# Reshaping a minibinder against a Cytophagales thioredoxin

The target was a thioredoxin from Cytophagales: MKKLLTLTLILFSLPIISQENLTYTNEKGEKHLIGEIPIKMLETDTTYSFWYLSSAEEFTLSEKDTEWASKLNDTKVEIYFGSWCGDSQNYVPKFIKLWRELGLKESNLKLIALYDNGVEGKYKQGPNQEEKGLKIHRVPTFIFRNNENEIARIVEYPVNDLETDLAQIALGYPSNPNYRAANYMLDLFENNTLEEIDNERRKHVIECYYKSGKSRELNTLGYVLLDAGRIDEALTVFLFNTFIFPYEPNVYDSYAEANMIAGNYDIAKQFYNKVLELDADNENAKSKLEELENMNP

The starting design was an 82-residue minibinder: RDDDDDDDDDRRMRDEFFEFMLTMEDLMGFDPFDPDDLLLILDIFFSFDSFDDMMDFLFRRIDSDQRDRSKDDFDDFLDDFR

Backbone model:
């Protein structure tokens, strides 16, 4: 009796993995998914199934000739997503439906939910750093692997459509992923020191100029880097964005914010003032300048 | 209205700034990756209504064979606008 009670108490004292290990609550009080998520949870939990089933129903396989699909029989797909993300809610269910309708193994799919920007220092990170080294800056991101090697990825949304992009991957000529400037900078940071990057910085800013379509591309990357503690890399990305989109007040606001986090308060003041020169009514720049003034009157 | 009209104007303005920034680096000795120099480049660029007028002003100063003083000349120019 006493030995059985002792064993029972020890078993109950062990950490129990619960549904809460797959969810978190952000600073806005919103409950979202985190970590490796079973597909069945998305389909059956009423919190998620309303957008999952709705998005999946909108997808219909249009191509009649899908013989290319058999080339993906041994391909594994890692799907990094946010339950808070509209593009994730749209494309993740459609991709899974497409995968199943092509006769491909569901067991080859792995879903990993990431934090939203409402958790300080965690933006687009996994609870066990599952994103580390994978150059994740947008969700959803679909990483296709043969024999552990990445053969392609889809970043946020397909270049053409899910069916066409998947067929191209199967046939060995994948489209270049969206956000070519952000992808370029992440490759650059992985393969070079900051000193090596700085030695060729004109070349790199020209590459980013040529590859950038919207300031949001590098701006989002900069905030992902900041939250990962990669401050100097974030500064580089935000600085490049000011060269590429000089008319947009927000590029200066983001560069100023990064400098403020880095402790470069004089630079932060200068660029928050640039924001006000372009947008005199900018409340964030006014608030940040008051904060900076109170630190160094 | 075609949705692409704004894209054409935006690209031209970006091309103009990018050409100006590279010209300031190549011919005038500015370092646009230095924050103080970047702010000067931005202030000069936004002081002109016309890219052609700005580039004419710049090339007249290059022709003066006084490149080492170009930053001082641009500071004086900006003081006249302030």
């Amino acid at each position: 009796m006493k030995k059985l009670l002792t064993l029972t108490l020890i078993l109950f004292s062990l950490p129990i993995i619960s549904q809460e290990n797959l969810t978190y609550t952000n600073e806005k009080g919103e409950k979202h998914l985190i970590g490796e998520i079973p597909i069945k949870m998305l389909e059956t939990d009423t919190t998620y199934s309303f957008w999952y089933l709705s998005s999946a129903e909108e997808f219909t396989l249009s191509e009649k000739d899908t013989e290319w699909a058999s080339k993906l029989n041994d391909t594994k797909v890692e799907i990094y997503f946010g339950s808070w993300c509209g593009d994730s809610q749209n494309y993740v269910p459609k991709f899974i439906k497409l995968w199943r309708e092509l006769g491909l193994k569901e067991s080859n799919l792995k879903l990993i939910a990431l934090y939203d920007n409402g958790v300080e220092g965690k933006y687009k990170q996994g609870p066990n750093q599952e994103e580390k080294g994978l150059k994740i800056h947008r969700v959803p991101t679909f990483i296709f692997r043969n024999n552990e090697n990445e053969i392609a990825r889809i970043v946020e949304y397909p270049v053409n459509d899910l069916e066409t992009d998947l067929a191209q991957i199967a046939l060995g000529y994948p489209s270049n992923p969206n956000y070519r400037a952000a992808n370029y900078m992440l490759d650059l940071f992985e393969n070079n020191t900051l000193e090596e990057i700085d030695n060729e910085r004109r070349k790199h800013v020209i590459e980013c100029y040529y590859k950038s379509g919207k300031s949001r591309e590098l701006n989002t990357l900069g905030y992902v880097l900041l939250d990962a503690g990669r401050i100097d890399e974030a500064l580089t990305v935000f600085l490049f964005n000011t060269f590429i989109f000089p008319y947009e007040p927000n590029v200066y606001d983001s560069y100023a914010e990064a400098n403020m986090i880095a402790g470069n308060y004089d630079i932060a003041k200068q660029f928050y003032n640039k924001v006000l020169e372009l947008d005199a009514d900018n409340e964030n720049a006014k608030s940040k300048l008051e904060e900076l003034e109170n630190m160094n009157p | 209205r075609d949705d692409d009209d704004d894209d054409d104007d935006d690209r031209r303005m970006r091309d103009e700034f990018f050409e100006f920034m590279l010209t300031m680096e190549d011919l005038m000795g500015f370092d646009p990756f230095d924050p103080d120099d970047l702010l000067l480049i931005l202030d000069i660029f936004f002081s002109f209504d016309s890219f052609d007028d700005m580039m004419d002003f710049l090339f007249r100063r290059i022709d003066s064979d006084q490149r080492d003083r170009s930053k001082d000349d641009f500071d004086d120019f900006l003081d006249d606008f302030r």

The site was a mostly helical surface on the target. One side held R201 and R202 beside V205, I206 and Y209. The middle was hydrophobic, with L239, F240 and F243 leading into a loop of F245, P246 and Y247. On the other side lay Y252 and a helix bearing I267, Q270, F271 and K274. The binder covered this surface with its first two helices and the loop between them.

All structures and binding outcomes here were estimated by computation, and none was measured. A script chose the substitutions, and each variant was compared with the template, meaning the best design up to that point.

## The connecting loop

F33E/D63P in the binder was expected to lower affinity for the target sharply. In the template, the binder's loop residue F33 lay against the target's R201, V205, L239, F240 and F243, while D63, in another loop, made no lasting contact. The variant could not be placed on the target with confidence. Glutamate may have been costly to bury among hydrophobic side chains, or proline may have strained the binder's backbone. The two effects could not be separated.

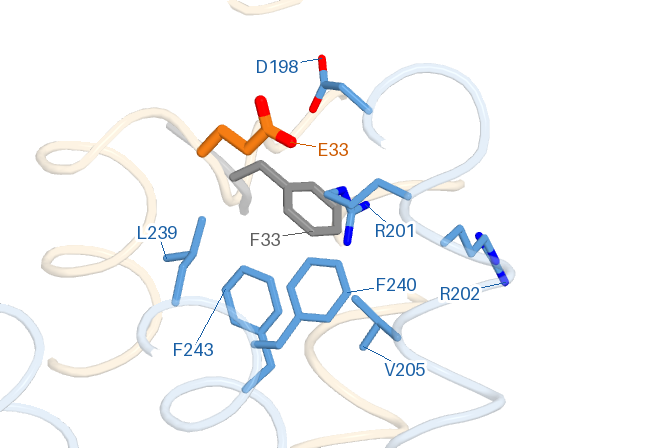
F33E beside the target's R201, V205, L239, F240 and F243, with the old side chain in gray, the new one in orange and target residues in blue. These views use one predicted model apiece and draw its polar contacts as dashes; the description keeps to bonds found in a majority of the models.

In terms of predicted binding, F33A was neither a gain nor a loss relative to the template. Alanine kept a contact with the target's R201 but gave up those with V205, L239, F240 and F243. The contacts do not explain why so much could be lost so cheaply. If position 33 caused the previous result, the likelier problem was the added charge, since the ring itself proved dispensable. The template kept F33.

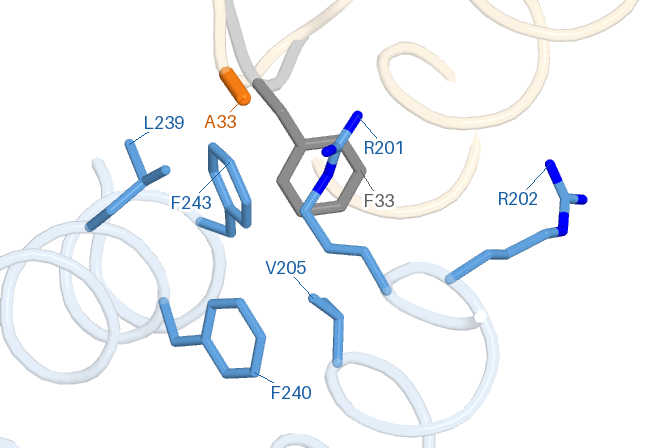
F33A with the target's R201, R202, V205, L239, F240 and F243.

## The first helix and its surroundings

With F17A/L22H, the binder's modelled association with the target deteriorated. Both positions sat on the first helix. F17 had touched the target's F243 and P246, and alanine reached only P246. Histidine at 22 kept leucine's contact with the target's R202 and added a hydrogen bond to it. Elsewhere, the binder's L42 lost touch with K274. Lost aromatic packing was a plausible cause, though the histidine could also have contributed.

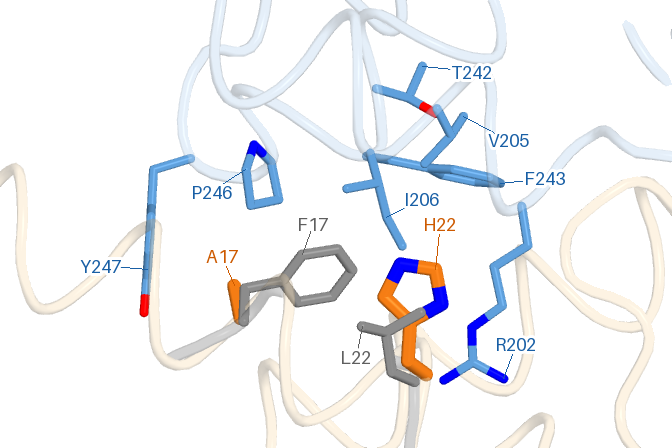
F17A/L22H near the target's R202, I206, F243 and P246.

D15E was expected to leave affinity for the target intact. On the first helix, D15 had hydrogen-bonded to the target's Y209 through both side chain and backbone, whereas the longer glutamate only grazed it. A hydrogen bond between the binder's D36 and the target's Q270 also disappeared. These bonds apparently added little, as often happens when water can take a partner's place. The template stayed unchanged.

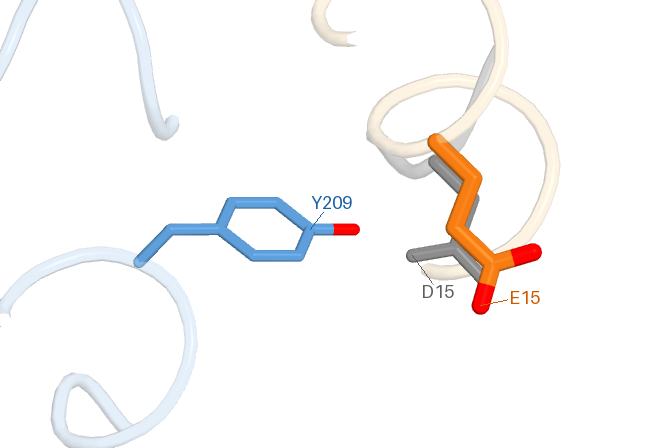
D15E beside the target's Y209.

For predicted binding, D15V/D31Y was a step backward from the template. Valine at 15 made little contact with the target's Y209. In the connecting loop, D31 had formed a salt bridge with the target's R201, while tyrosine instead leaned on R202 and hydrogen-bonded to its backbone.

The binder's R14 and F33 picked up contacts, but L22 and D26 lost theirs with R202, and P32 left F243. Since D15E had shed the Y209 bonds without apparent cost, disruption around the target's arginines was the more tempting explanation, although neither substitution was tested alone.

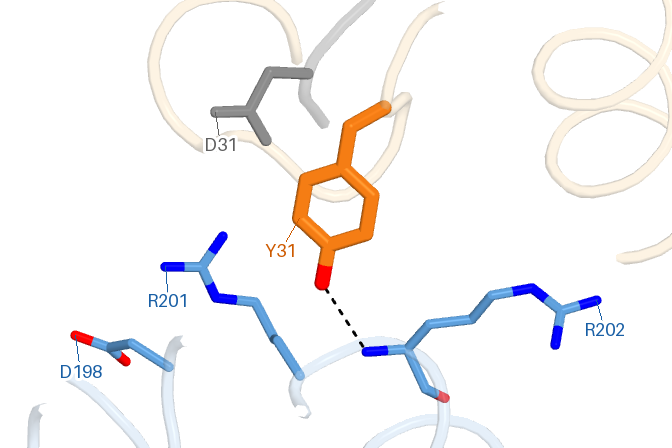
D31Y with the target's D198, R201 and R202.

## The aromatic middle of the site

With L38F, the association with the target seemed to improve in the model. Leucine, on the binder's second helix, had touched the target's F243 and F271. Phenylalanine kept both and extended to T242 and Y252. The larger, flatter side chain probably filled space that leucine had left open among the target's aromatic rings. This variant became the template.

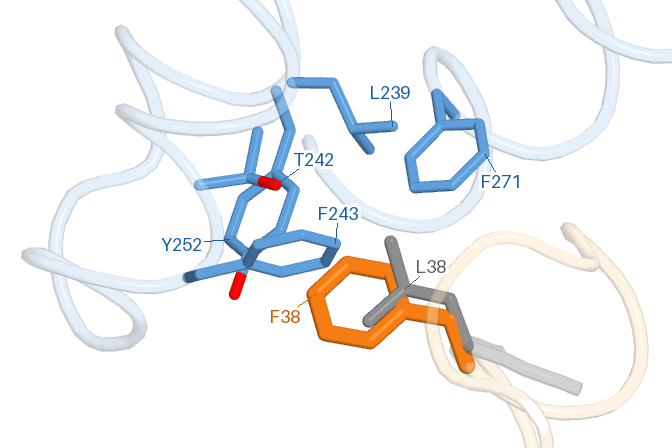
L38F among the target's L239, T242, F243, Y252 and F271.

M21Q/F38L was expected to reduce affinity greatly. In the template, M21 on the first helix rested on the target's F243, and F38 spanned T242, F243, Y252 and F271. No reliable bound arrangement emerged for the variant. Because F38L merely restored the original leucine, this was the starting design with M21Q alone, which pointed to glutamine as the reason the pose was lost. Its polar amide was probably a poor replacement for methionine against an aromatic ring.

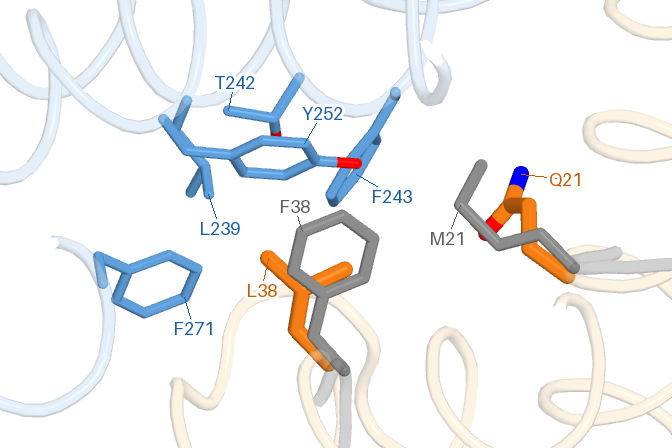
F38L and M21Q with the target's L239, T242, F243, Y252 and F271.

In binding terms, P32Q/F46Y was a large predicted setback relative to the template. The binder's P32 had sat against the target's F243, and F46, on the second helix, against Y247 and K274. The variant's placement was too uncertain to read new contacts from it. Replacing proline could have loosened the loop and put a polar group by F243, while tyrosine added a hydroxyl that might have lacked a partner. Either could have been responsible.

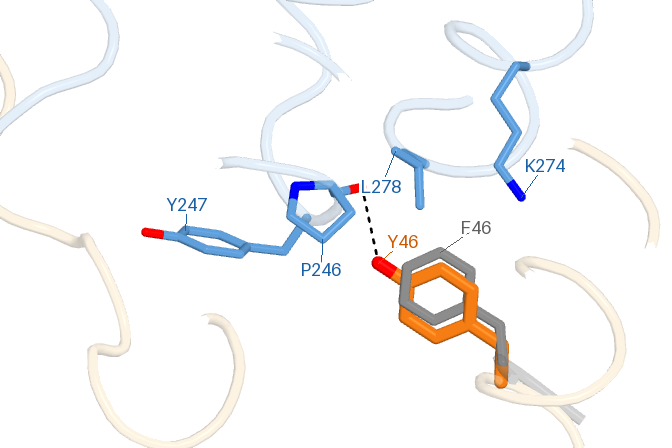
F46Y near the target's P246, Y247, K274 and L278.

With E25D/L39A, the computed association weakened. The shorter aspartate at 25, on the first helix, preserved the salt bridge with the target's R202. On the second helix, L39 had touched the target's Q270, F271 and K274, but alanine retained only F271. The neighboring F38 also traded its contact with Y252 for one with L239. Thinner packing along the second helix seemed the likelier cause, though a cost from E25D could not be excluded.

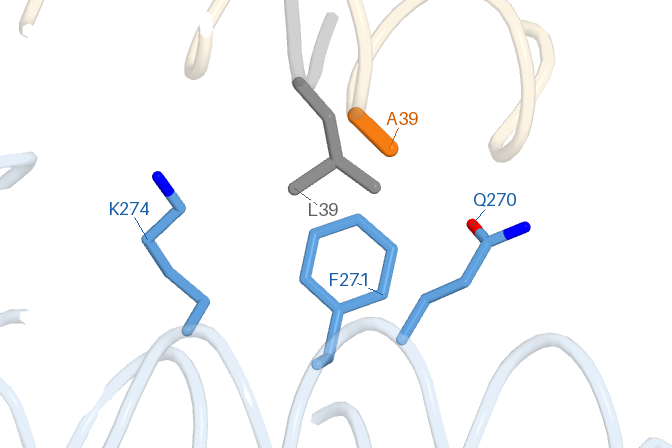
L39A facing the target's Q270, F271 and K274.

## The binder's N-terminal stretch

D4T was expected to leave affinity about where it was. Position 4 lay in the acidic stretch before the first helix, and neither aspartate nor threonine made a persistent contact with the target. Removing a charge there apparently mattered little, and the substitution was not kept.

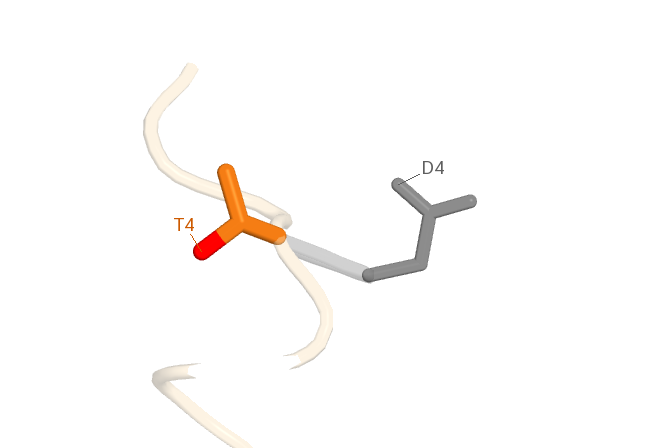
D4T, with the old binder superimposed on the new pose and no target residue close enough to draw.

For predicted binding, D7R was neither better nor worse than the template. It reversed a charge in the same stretch, but arginine, like aspartate, found no stable partner on the target. The interface seemed indifferent to the charge at this position, and D7 stayed.

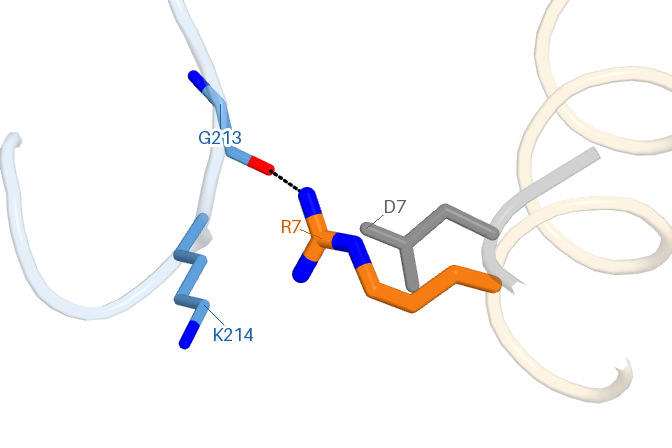
D7R with the target's G213 and K214.

## The inward faces of the two helices

With L39F/L42F, the modelled association deteriorated badly. On the second helix, phenylalanine at 39 touched the same target residues as leucine had: Q270, F271 and K274. At 42, it kept K274 but exchanged Y252 for P246.

The changes spread further. The binder's P35 moved from I267 to F271, F17 lost F243, and D15 lost its backbone bond to Y209, although R14 gained a contact there. Two extra rings beside F38 may have crowded the interface and shifted the binder, so the benefit of bulk at 38 did not extend to this pair of neighbors.

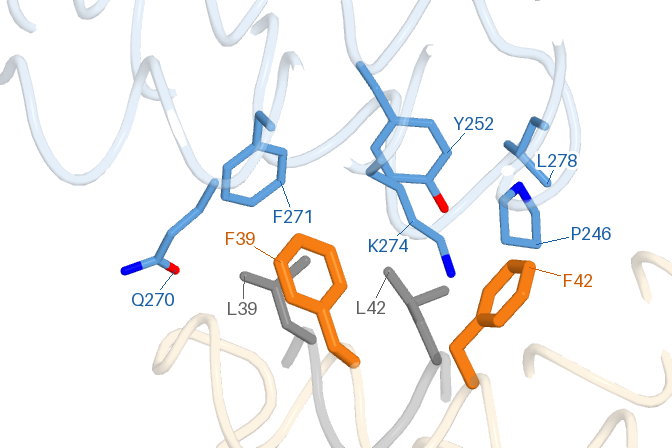
L39F/L42F with the target's P246, Y252, Q270, F271 and K274.

F17L was expected to lower affinity steeply. The ring of the binder's F17 had lain against the target's F243 and P246, and with leucine there was no longer a convincing bound pose. Aromatic rings pack well against both phenylalanine and proline, which may explain why hydrophobicity alone was not enough. Size was not the whole story, since the earlier F17A/L22H variant had suffered less despite its smaller alanine. The contacts did not account for that difference.

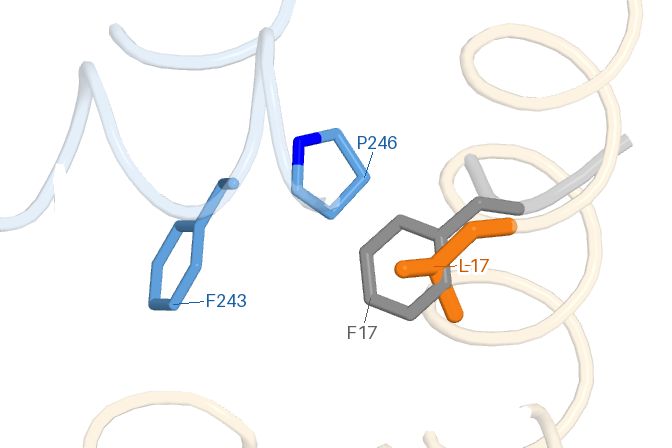
F17L beside the target's F243 and P246.

In terms of predicted binding, F18H/F46I fell far behind the template. The binder's F18 had covered the target's V205, I206 and Y209, while F46 met Y247 and K274. This variant also lacked a trustworthy pose. Histidine brought polarity to a hydrophobic patch, and isoleucine replaced a flat ring with a branched chain. Both substitutions tried at 46 came in pairs that fared very poorly, so that position was suspect without being singled out.

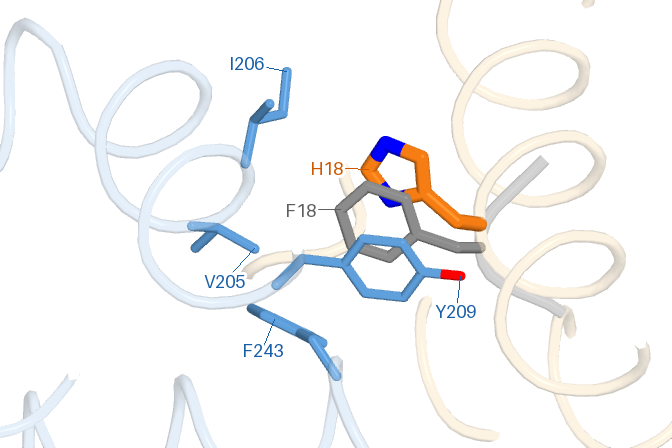
F18H with the target's V205, I206, Y209 and F243.

## Around the target's Y209

With D15A/F81V, the predicted association improved. Alanine gave up the hydrogen bonds from D15 to the target's Y209 and only brushed that residue. Position 81, on the binder's fourth helix, had no consistent target contact as either phenylalanine or valine, so the contacts offered no clear explanation.

Alanine favors helices more than aspartate does and may have steadied the first helix, but an indirect effect of F81V was also possible. Both substitutions joined F38 in the new template.

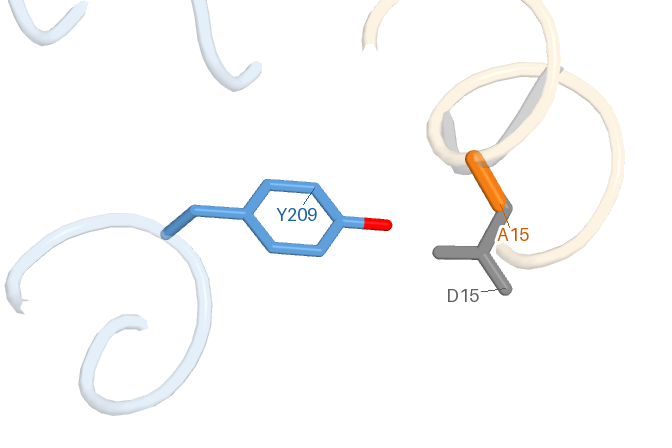
D15A beside the target's Y209.

F18I was expected to lower affinity for the target. Where the binder's phenylalanine had spanned V205, I206 and Y209 on the target, isoleucine reached only Y209. A new contact between the binder's R14 and the target's I244 did not make up the difference. The patch appeared to need the reach of the ring, and the template kept F18.

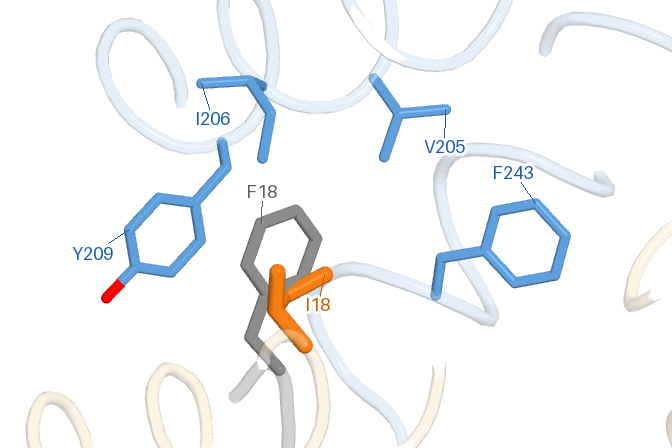
F18I with the target's V205, I206, Y209 and F243.

For computed binding, R11F/F18I was a step down from the template. R11, early in the first helix, had made no steady contact, whereas phenylalanine settled against the target's Y209 and hydrogen-bonded to it through the backbone. The binder's R14 also bonded to the backbone of the target's I244. Yet isoleucine at 18 again missed V205 and I206, and extra contact with Y209 apparently could not replace that coverage.

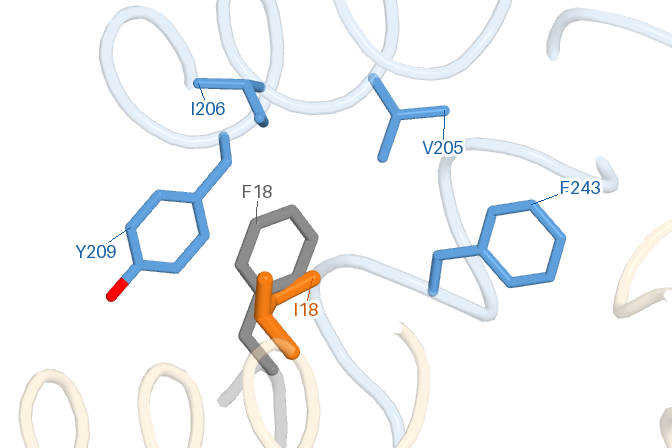
F18I, in the R11F/F18I variant, with the target's V205, I206, Y209 and F243.

## What this target favors

The best design carried D15A/L38F/F81V. It had a confidently modelled interface and was predicted to bind far better than the starting design.

Its sequence was: RDDDDDDDDDRRMRAEFFEFMLTMEDLMGFDPFDPDDFLLILDIFFSFDSFDDMMDFLFRRIDSDQRDRSKDDFDDFLDDVR

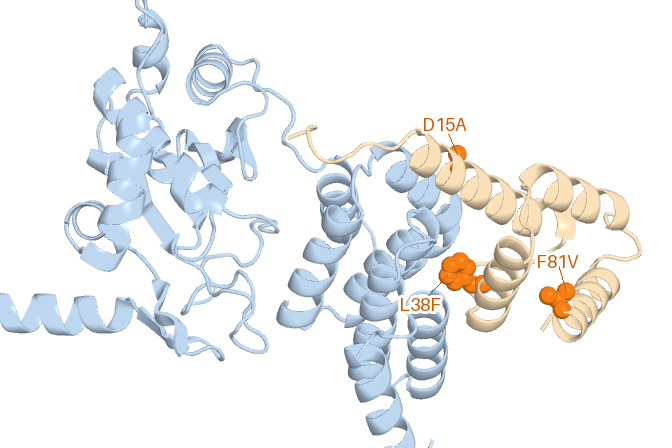
The final complex, with the target in pale blue, the binder in pale orange and the side chains that differ from the start as orange spheres.

The predictions favored a hydrophobic core built around the target's F243, with aromatic rings at particular binder positions. Phenylalanine was preferred at 17 against F243 and P246, at 18 across V205, I206 and Y209, and at 38 among T242, F243, Y252 and F271. Methionine suited position 21, beside F243. Evidence from paired substitutions also supported keeping P32, F46 and the medium-sized leucines at 39 and 42.

At the rim, the best design retained salt bridges from the binder's E25 and D26 to R202, D31 to R201 and D43 to K274, though none was tested in isolation. Position 15 did not need its hydrogen bonds to Y209, positions 4 and 7 tolerated changes in charge, and position 33 accepted alanine.

The predictions argued against aliphatic replacements for the rings at 17 and 18, a polar side chain at 21, and added bulk at 39 and 42 together. More tentatively, they disfavored a negative charge at 33, facing the target's hydrophobic middle.